# A minibinder against a viral YDG domain protein

The target is a YDG domain-containing protein from Mimiviridae sp. ChoanoV1. Its site spans strands, loops and short helices, presenting aromatic rings, charged side chains and exposed backbone.

Target sequence, possibly one domain of the protein: MTTITFSKWSGPDGIEQFIINQTGCKPYSGAGINPRIEKKTTILKSVDNTYYYDDDMSDINNIQYTLFGHNGHQDETEKKFNEPLLNINKTQNIYLYRVRQNGKKTEYIWYGKYEIIDKNVKQHIGKDYNTRNIVVLSLRKIGG

Starting minibinder, 68 residues: QARLRGLDLAFLNKRAMEEIMDWARGSDDEEDRRLFARFLRAMDSPGPASDDEADALLEELIERYRRQ

Modelled complex:
């Protein structure tokens, strides 16, 4: 299994156009969970970060992806971010890319198409030192 | 908040977005709260136009947060 690395977001050789070509959906780079409900598709972004609970992207065939909601409850805002991804009537296609910093250069890494195979709730100590429930999805890669 | 200043949009992870959403929901500025409510409504509606509106509102909220 392989990934494809891009050096920029925009332009004919950037990851944005590649995502459009692969999925038929225009992603928004600011969104970590980016539903396109008319296409029954959600585009997921994982960002390498040294200060917060991060996804586990170390096994391309078995991704651990954290959902929105760091405050321990599924309030209305958290539900609106997560629900399209978890609803088979709204999301039937899941795609994943990764953003990381390499020195002063940004890398945009296309991981491809995934399916949810498990959902776990884990307790985590948040930034305010309160215990929080976070939802973690196990994503299995579907072909190339 | 200082860690988010100047950060490229691509580097906003879900945890950073939680901070922005918490700020927008509880902001003293009524316009921030109104934009947040519009954003949530746009996320509920299907279609390219609603997707475009949701993206634009989110970007505006991010920019307003950065000006804090």
């Amino acid at each position: 299994m392989t990934t494809i690395t891009f050096s920029k977001w925009s332009g004919p050789d950037g990851i944005e156009q590649f995502i459009i070509n692969q999925t038929g959906c225009k992603p928004y780079s600011g969104a970590g969970i980016n539903p396109r409900i008319e296409k029954k598709t959600t585009i997921l972004k994982s960002v390498d970060n040294t200060y917060y609970y991060d996804d586990d992207m170390s096994d391309i065939n078995n991704i651990q992806y954290t959902l929105f909601g760091h405050n321990g409850h599924q309030d209305e805002t958290e539900k609106k971010f997560n629900e399209p991804l978890l609803n088979i009537n709204k999301t039937q296609n899941i795609y994943l890319y990764r953003v990381r910093q390499n020195g002063k250069k940004t890398e945009y890494i296309w991981y491809g198409k995934y399916e949810i195979i498990d959902k776990n709730v884990k307790q985590h100590i948040g930034k305010d030192y309160n215990t929080r429930n976070i939802v973690v999805l196990s994503l299995r890669k579907i072909g190339g | 908040q200082a860690r988010l200043r100047g950060l490229d949009l691509a580097f906003l992870n879900k945890r950073a977005m939680e901070e922005i959403m918490d700020w927008a929901r509880g902001s003293d500025d009524e316009e921030d709260r109104r934009l947040f409510a519009r954003f949530l409504r746009a996320m509920d509606s299907p279609g390219p136009a609603s997707d475009d509106e949701a993206d634009a509102l989110l970007e505006e909220l991010i920019e307003r947060y950065r000006r804090q």

All structures and mutation effects here are inferred by computation rather than measured. Each candidate is made from the incumbent, the best binder so far, and compared with it.

## Glu18Asp

Shortening this acid in helix 2 is predicted to boost binding. Glu18 lies against target Phe68 and His70 and hydrogen-bonds to the Gly69 backbone. Aspartate keeps these contacts and adds a bond to the target's His70 backbone, which may outweigh contacts lost elsewhere with Leu67 and Thr77. This candidate becomes the incumbent.

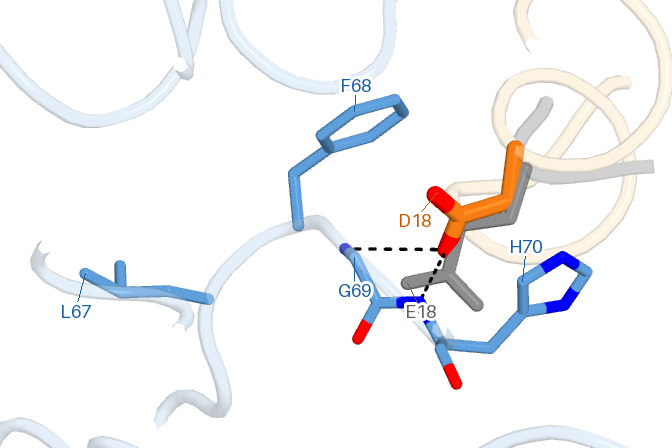
Glu18Asp, with the old side chain gray, the new one orange, and target Leu67, Phe68, Gly69 and His70 blue. Here and below, any dashes link polar atoms that lie close in one sampled model; the text counts only contacts that most of the models share.

## Ala10Pro and Asp18Glu

The pair yields a poorer predicted binder. In the loop before helix 2, proline retains alanine's backbone bond to target Lys45 and adds contact with Val99 and Tyr108. Glutamate, however, gives up the bond to target His70, a plausible cost, although the mutations are not separated. Neither is kept.

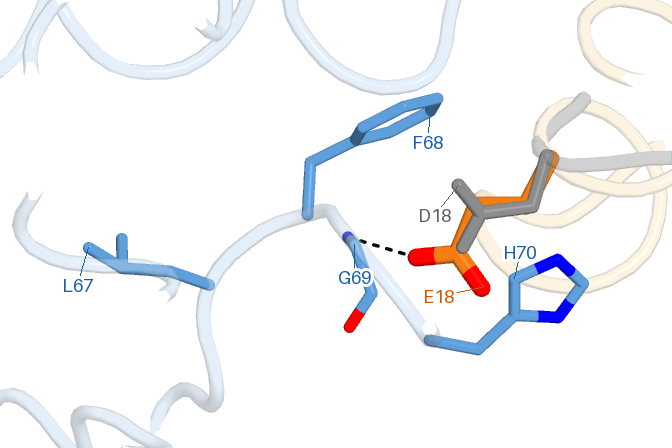
Asp18Glu beside target Phe68, Gly69 and His70.

## Glu59Lys

This charge reversal in helix 4 is predicted to diminish binding sharply. Glu59 rests against target Tyr28, whereas the lysine variant cannot be placed reliably. That ring contact alone does not explain so large an effect.

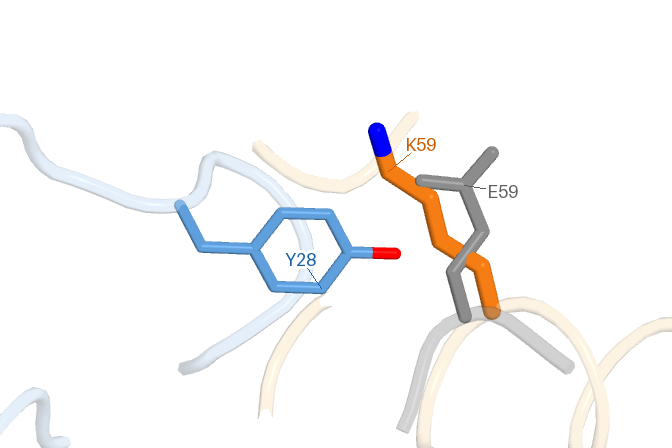
Glu59Lys, superimposed on the incumbent's pose, near target Tyr28.

## Glu19Phe and Pro46Trp

Together, these aromatic substitutions are predicted to be very damaging. Glu19 in helix 2 only grazes target His70, and phenylalanine finds no lasting partner. At binder loop position 46, tryptophan meets target Ile37 just as proline does. These modest changes leave the loss unexplained.

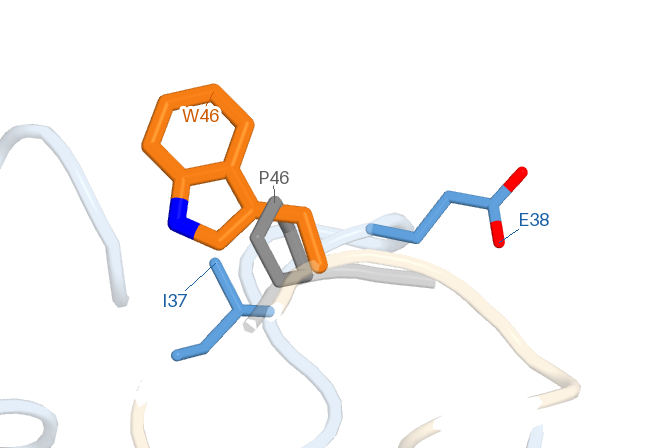
Pro46Trp beside target Ile37 and Glu38.

## Leu9Ser and Lys14Met

This candidate is a far poorer predicted binder, with no dependable bound arrangement. In the incumbent, loop residue Leu9 makes a backbone bond to target Lys45. Lys14, in helix 2, lies against target Tyr65 and Phe68, forms a salt bridge with target Asp55 and bonds to the Thr66 backbone. Methionine cannot supply those polar interactions, though the serine may also contribute to the loss.

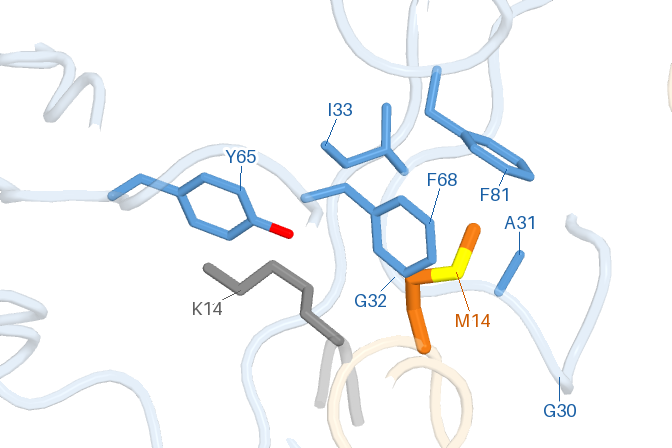
Lys14Met among target Ile33, Tyr65, Phe68 and Phe81.

## Ala10Pro and Met43Tyr

The combination is predicted to be advantageous. Met43 in helix 3 touches target Pro35, Lys80 and Phe81; tyrosine trades Lys80 for Pro84 and hydrogen-bonds to the Phe81 backbone. A ring tipped with a hydroxyl seems suited to this largely nonpolar patch. Binder Pro10 again reaches target Val99 and Tyr108 and may stiffen its own loop, while binder Arg15 gains a salt bridge to target Asp54. The credit cannot be divided, and both mutations enter the incumbent.

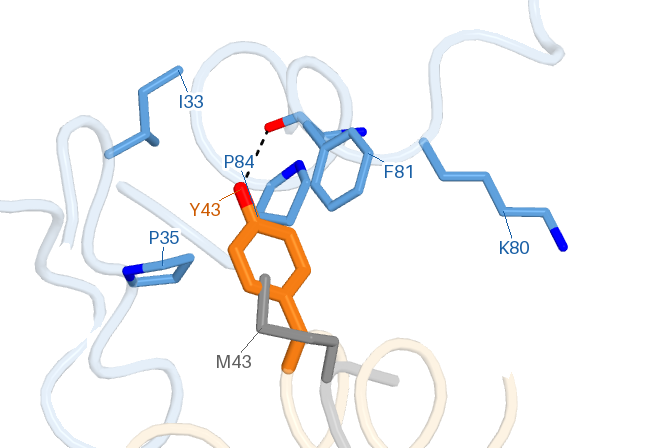
Met43Tyr with target Pro35, Lys80, Phe81 and Pro84.

## Glu19Arg

Arginine here is predicted to diminish binding greatly. In the new incumbent, Glu19 hydrogen-bonds to target Tyr51; the variant has no trustworthy placement. Replacing an acceptor with a longer, positively charged donor may disrupt that pairing.

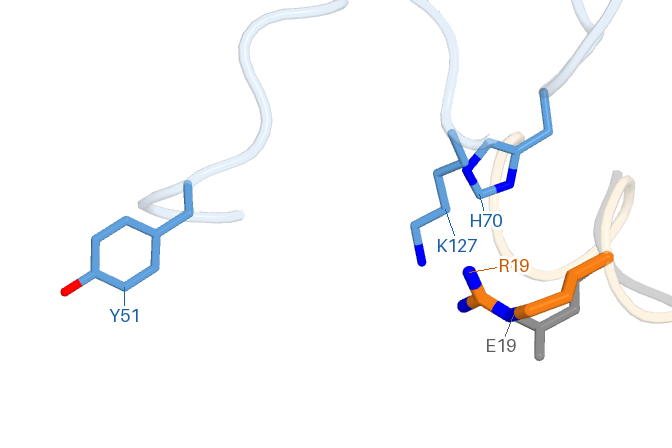
Glu19Arg with target Tyr51, His70 and Lys127.

## Ala16Tyr and Gly47Pro

A much poorer predicted binder results, and its position is uncertain. Ala16 in helix 2 and loop residue Gly47 only brush target Tyr51 and Glu38, respectively. Tyrosine may be too bulky, or proline too restrictive, but such light contacts cannot establish either.

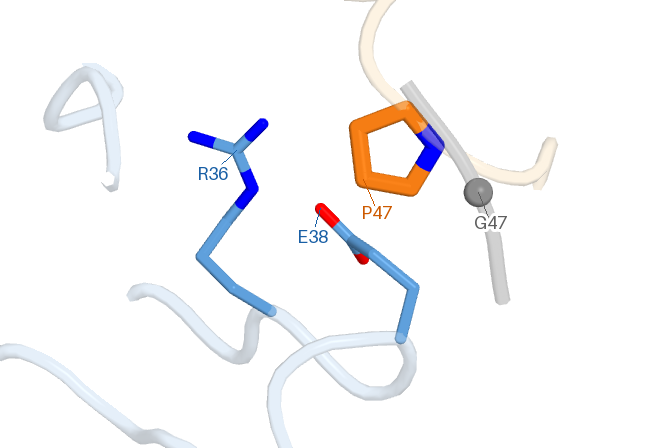
Gly47Pro with target Arg36 and Glu38.

## Ala16Lys and Asp55Asn

These mutations are predicted to be severely damaging, and leave no reliable complex. Binder Asp55, in helix 4, sits against target Tyr28 and pairs with Arg36. Asparagine preserves its size but removes the charge that the salt bridge needs. Binder Lys16 could also crowd target Tyr51.

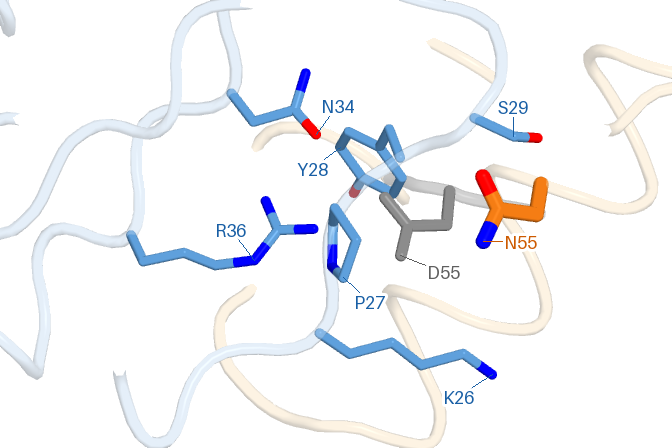
Asp55Asn with target Tyr28, Asn34 and Arg36.

## Leu9Asn

Predicted binding diminishes steeply. Besides its backbone bond, Leu9 now nestles against target Tyr28 and Gly30. The variant's contacts are uncertain, but a polar amide probably covers this surface less well than a branched hydrocarbon.

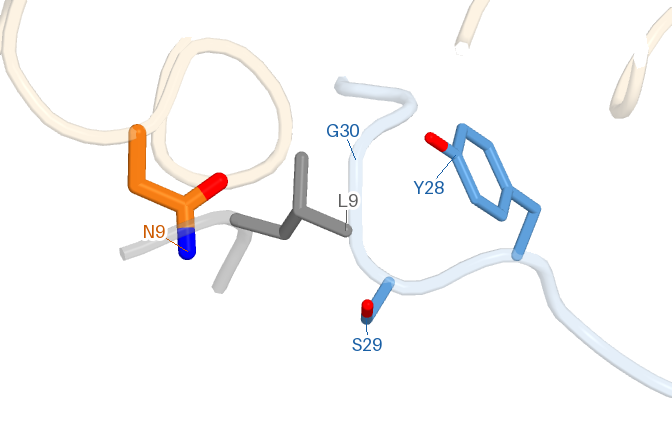
Leu9Asn, overlaid on the incumbent's pose, near target Tyr28, Ser29 and Gly30.

## Leu12Ala

Trimming this loop residue gives a far poorer predicted binder that docks ambiguously. Leu12 engages target Lys45 through a backbone bond, which alanine could also make, so the contact does not explain the result. The leucine may instead support the loop's shape.

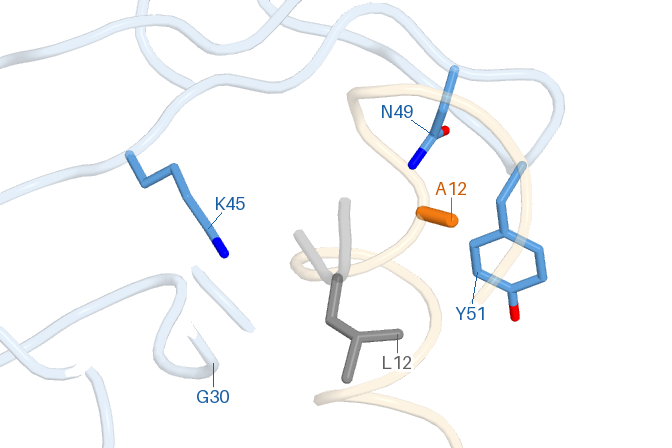
Leu12Ala, placed in the incumbent's pose, near target Lys45, Asn49 and Tyr51.

## Leu9Glu

An acid at this position is predicted to be highly damaging, and no clear binding mode emerges. Glutamate would bring a charge to where leucine covers target Tyr28 and Gly30. As with asparagine, the likely problem is lost nonpolar contact.

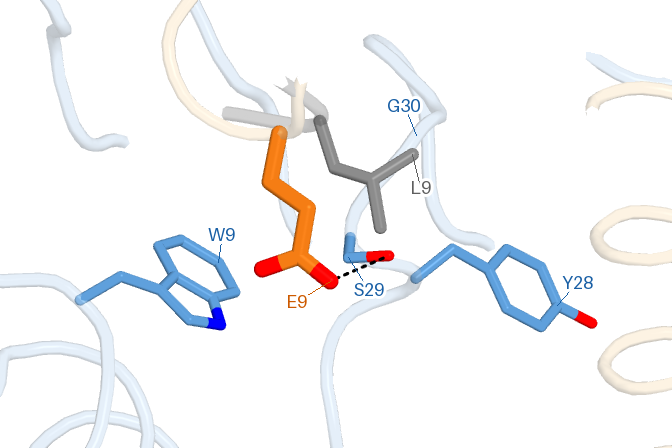
Leu9Glu with target Trp9, Tyr28, Ser29 and Gly30.

## Arg15Gln and Glu19Arg

This helix 2 pair is predicted to diminish binding heavily, leaving the complex ill-defined. Arg15 lies along target Tyr51 and Tyr52, pairs with Asp54 and bonds to the Leu67 backbone. Glutamine cannot form the salt bridge, but Glu19Arg causes a large predicted loss alone, so glutamine's share is unknown.

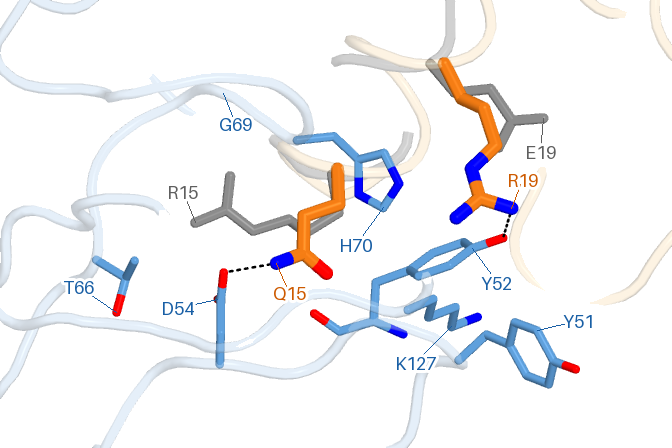
Arg15Gln and Glu19Arg with target Tyr51, Tyr52, Asp54 and His70.

## Arg15Glu and Phe36Trp

The candidate is a much poorer predicted binder without a settled orientation. Glutamate would replace arginine's attraction to target Asp54 with repulsion. Binder Phe36, in helix 3, has no persistent target contact in the incumbent, though a larger ring might disturb the binder's own packing.

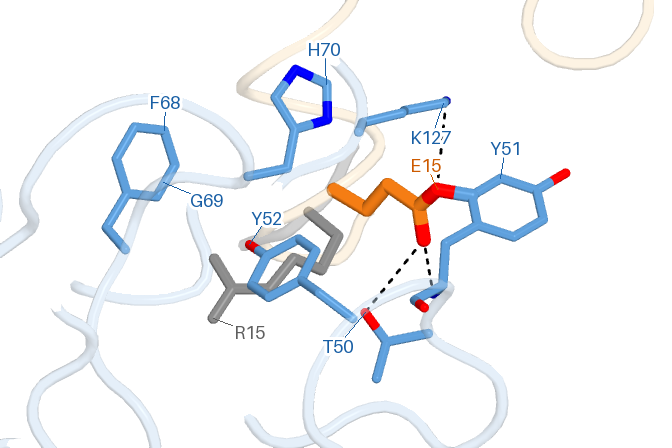
Arg15Glu with target Tyr51, Tyr52, Phe68 and His70.

## Asp55Tyr

Tyrosine is predicted to be strongly damaging. Its contacts cannot be assigned with confidence, but a neutral ring cannot reproduce aspartate's salt bridge to target Arg36 and may crowd target Tyr28.

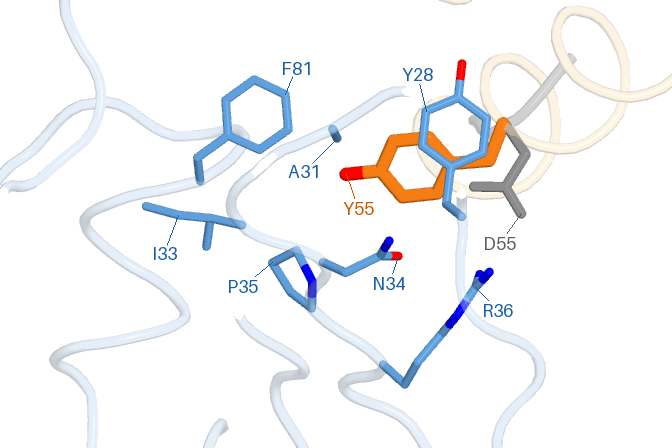
Asp55Tyr with target Tyr28, Asn34, Pro35 and Arg36.

## Phe36Met and Asp55Ile

Predicted binding falls far below the incumbent's, with no credible docking. Methionine replaces a ring that lacks a steady target partner, while isoleucine removes the acid facing target Arg36. Loss of that charge is common to every substitution tried at binder position 55, suggesting a shared cause.

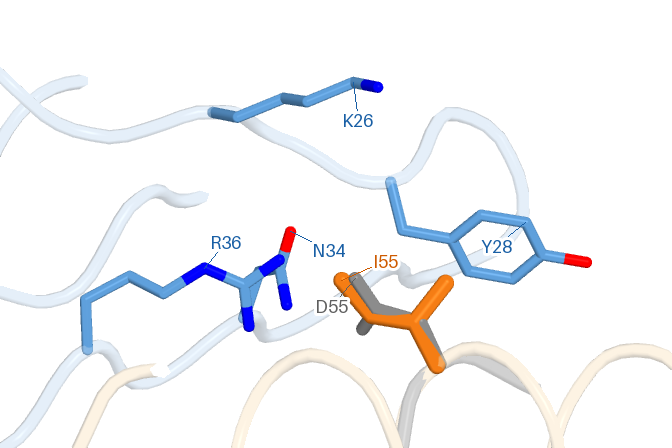
Asp55Ile, set onto the incumbent's pose, near target Tyr28 and Arg36.

## Phe11Gln and Asp18Glu

Together these mutations are predicted to boost binding. Loop residue Phe11 spreads across target Val47, Val99, Gln101 and Thr106; glutamine exchanges that packing for a hydrogen bond to Thr106. Binder Glu18 keeps the bond to the target's Gly69 backbone and now bonds to the His70 side chain instead of its backbone. Earlier glutamate designs lack any His70 bond, which may explain the different outcome, although neither mutation is isolated here. Both are kept.

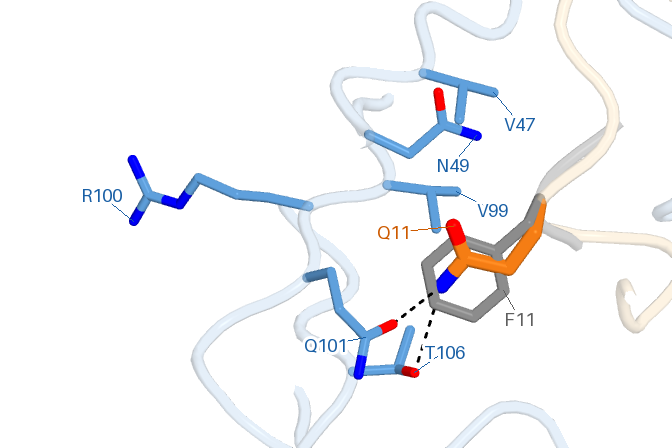
Phe11Gln beside target Val47, Val99, Gln101 and Thr106.

## The design carrying Ala10Pro, Phe11Gln and Met43Tyr

This last candidate is the best overall and a far better predicted binder than the starting design, with position 18 back at glutamate.

Final sequence: QARLRGLDLPQLNKRAMEEIMDWARGSDDEEDRRLFARFLRAYDSPGPASDDEADALLEELIERYRRQ

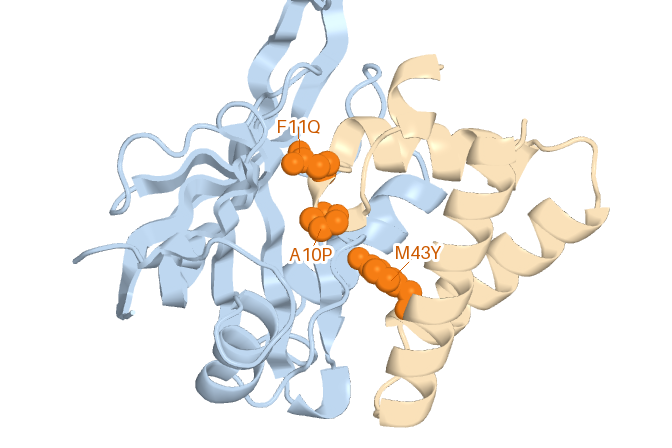
The final complex, with the target pale blue, the binder pale orange, and the Ala10Pro, Phe11Gln and Met43Tyr side chains as orange spheres.

## What the target wants from a binder

The predictions favor a binder loop that makes backbone bonds to target Lys45, with leucine at positions 9 and 12. Binder Pro10 against target Val99 and Tyr108, and Gln11 bonded to target Thr106, belong to advantageous pairs, though neither is tested alone.

In helix 2, the favored designs pair binder Lys14 and Arg15 with target Asp55 and Asp54. They also place an acid at position 18, where bonding to both target Gly69 and His70 seems to matter more than length. Nonpolar side chains from helices 2 and 3 surround target Phe81, and binder Tyr43 adds a bond to its backbone. In helix 4, binder Asp55 and Glu59 supply acids beside target Arg36 and Tyr28.

The predictions most clearly disfavor making binder position 9 polar, trimming position 12 to alanine, removing the charge at 55, or reversing it at 19 or 59.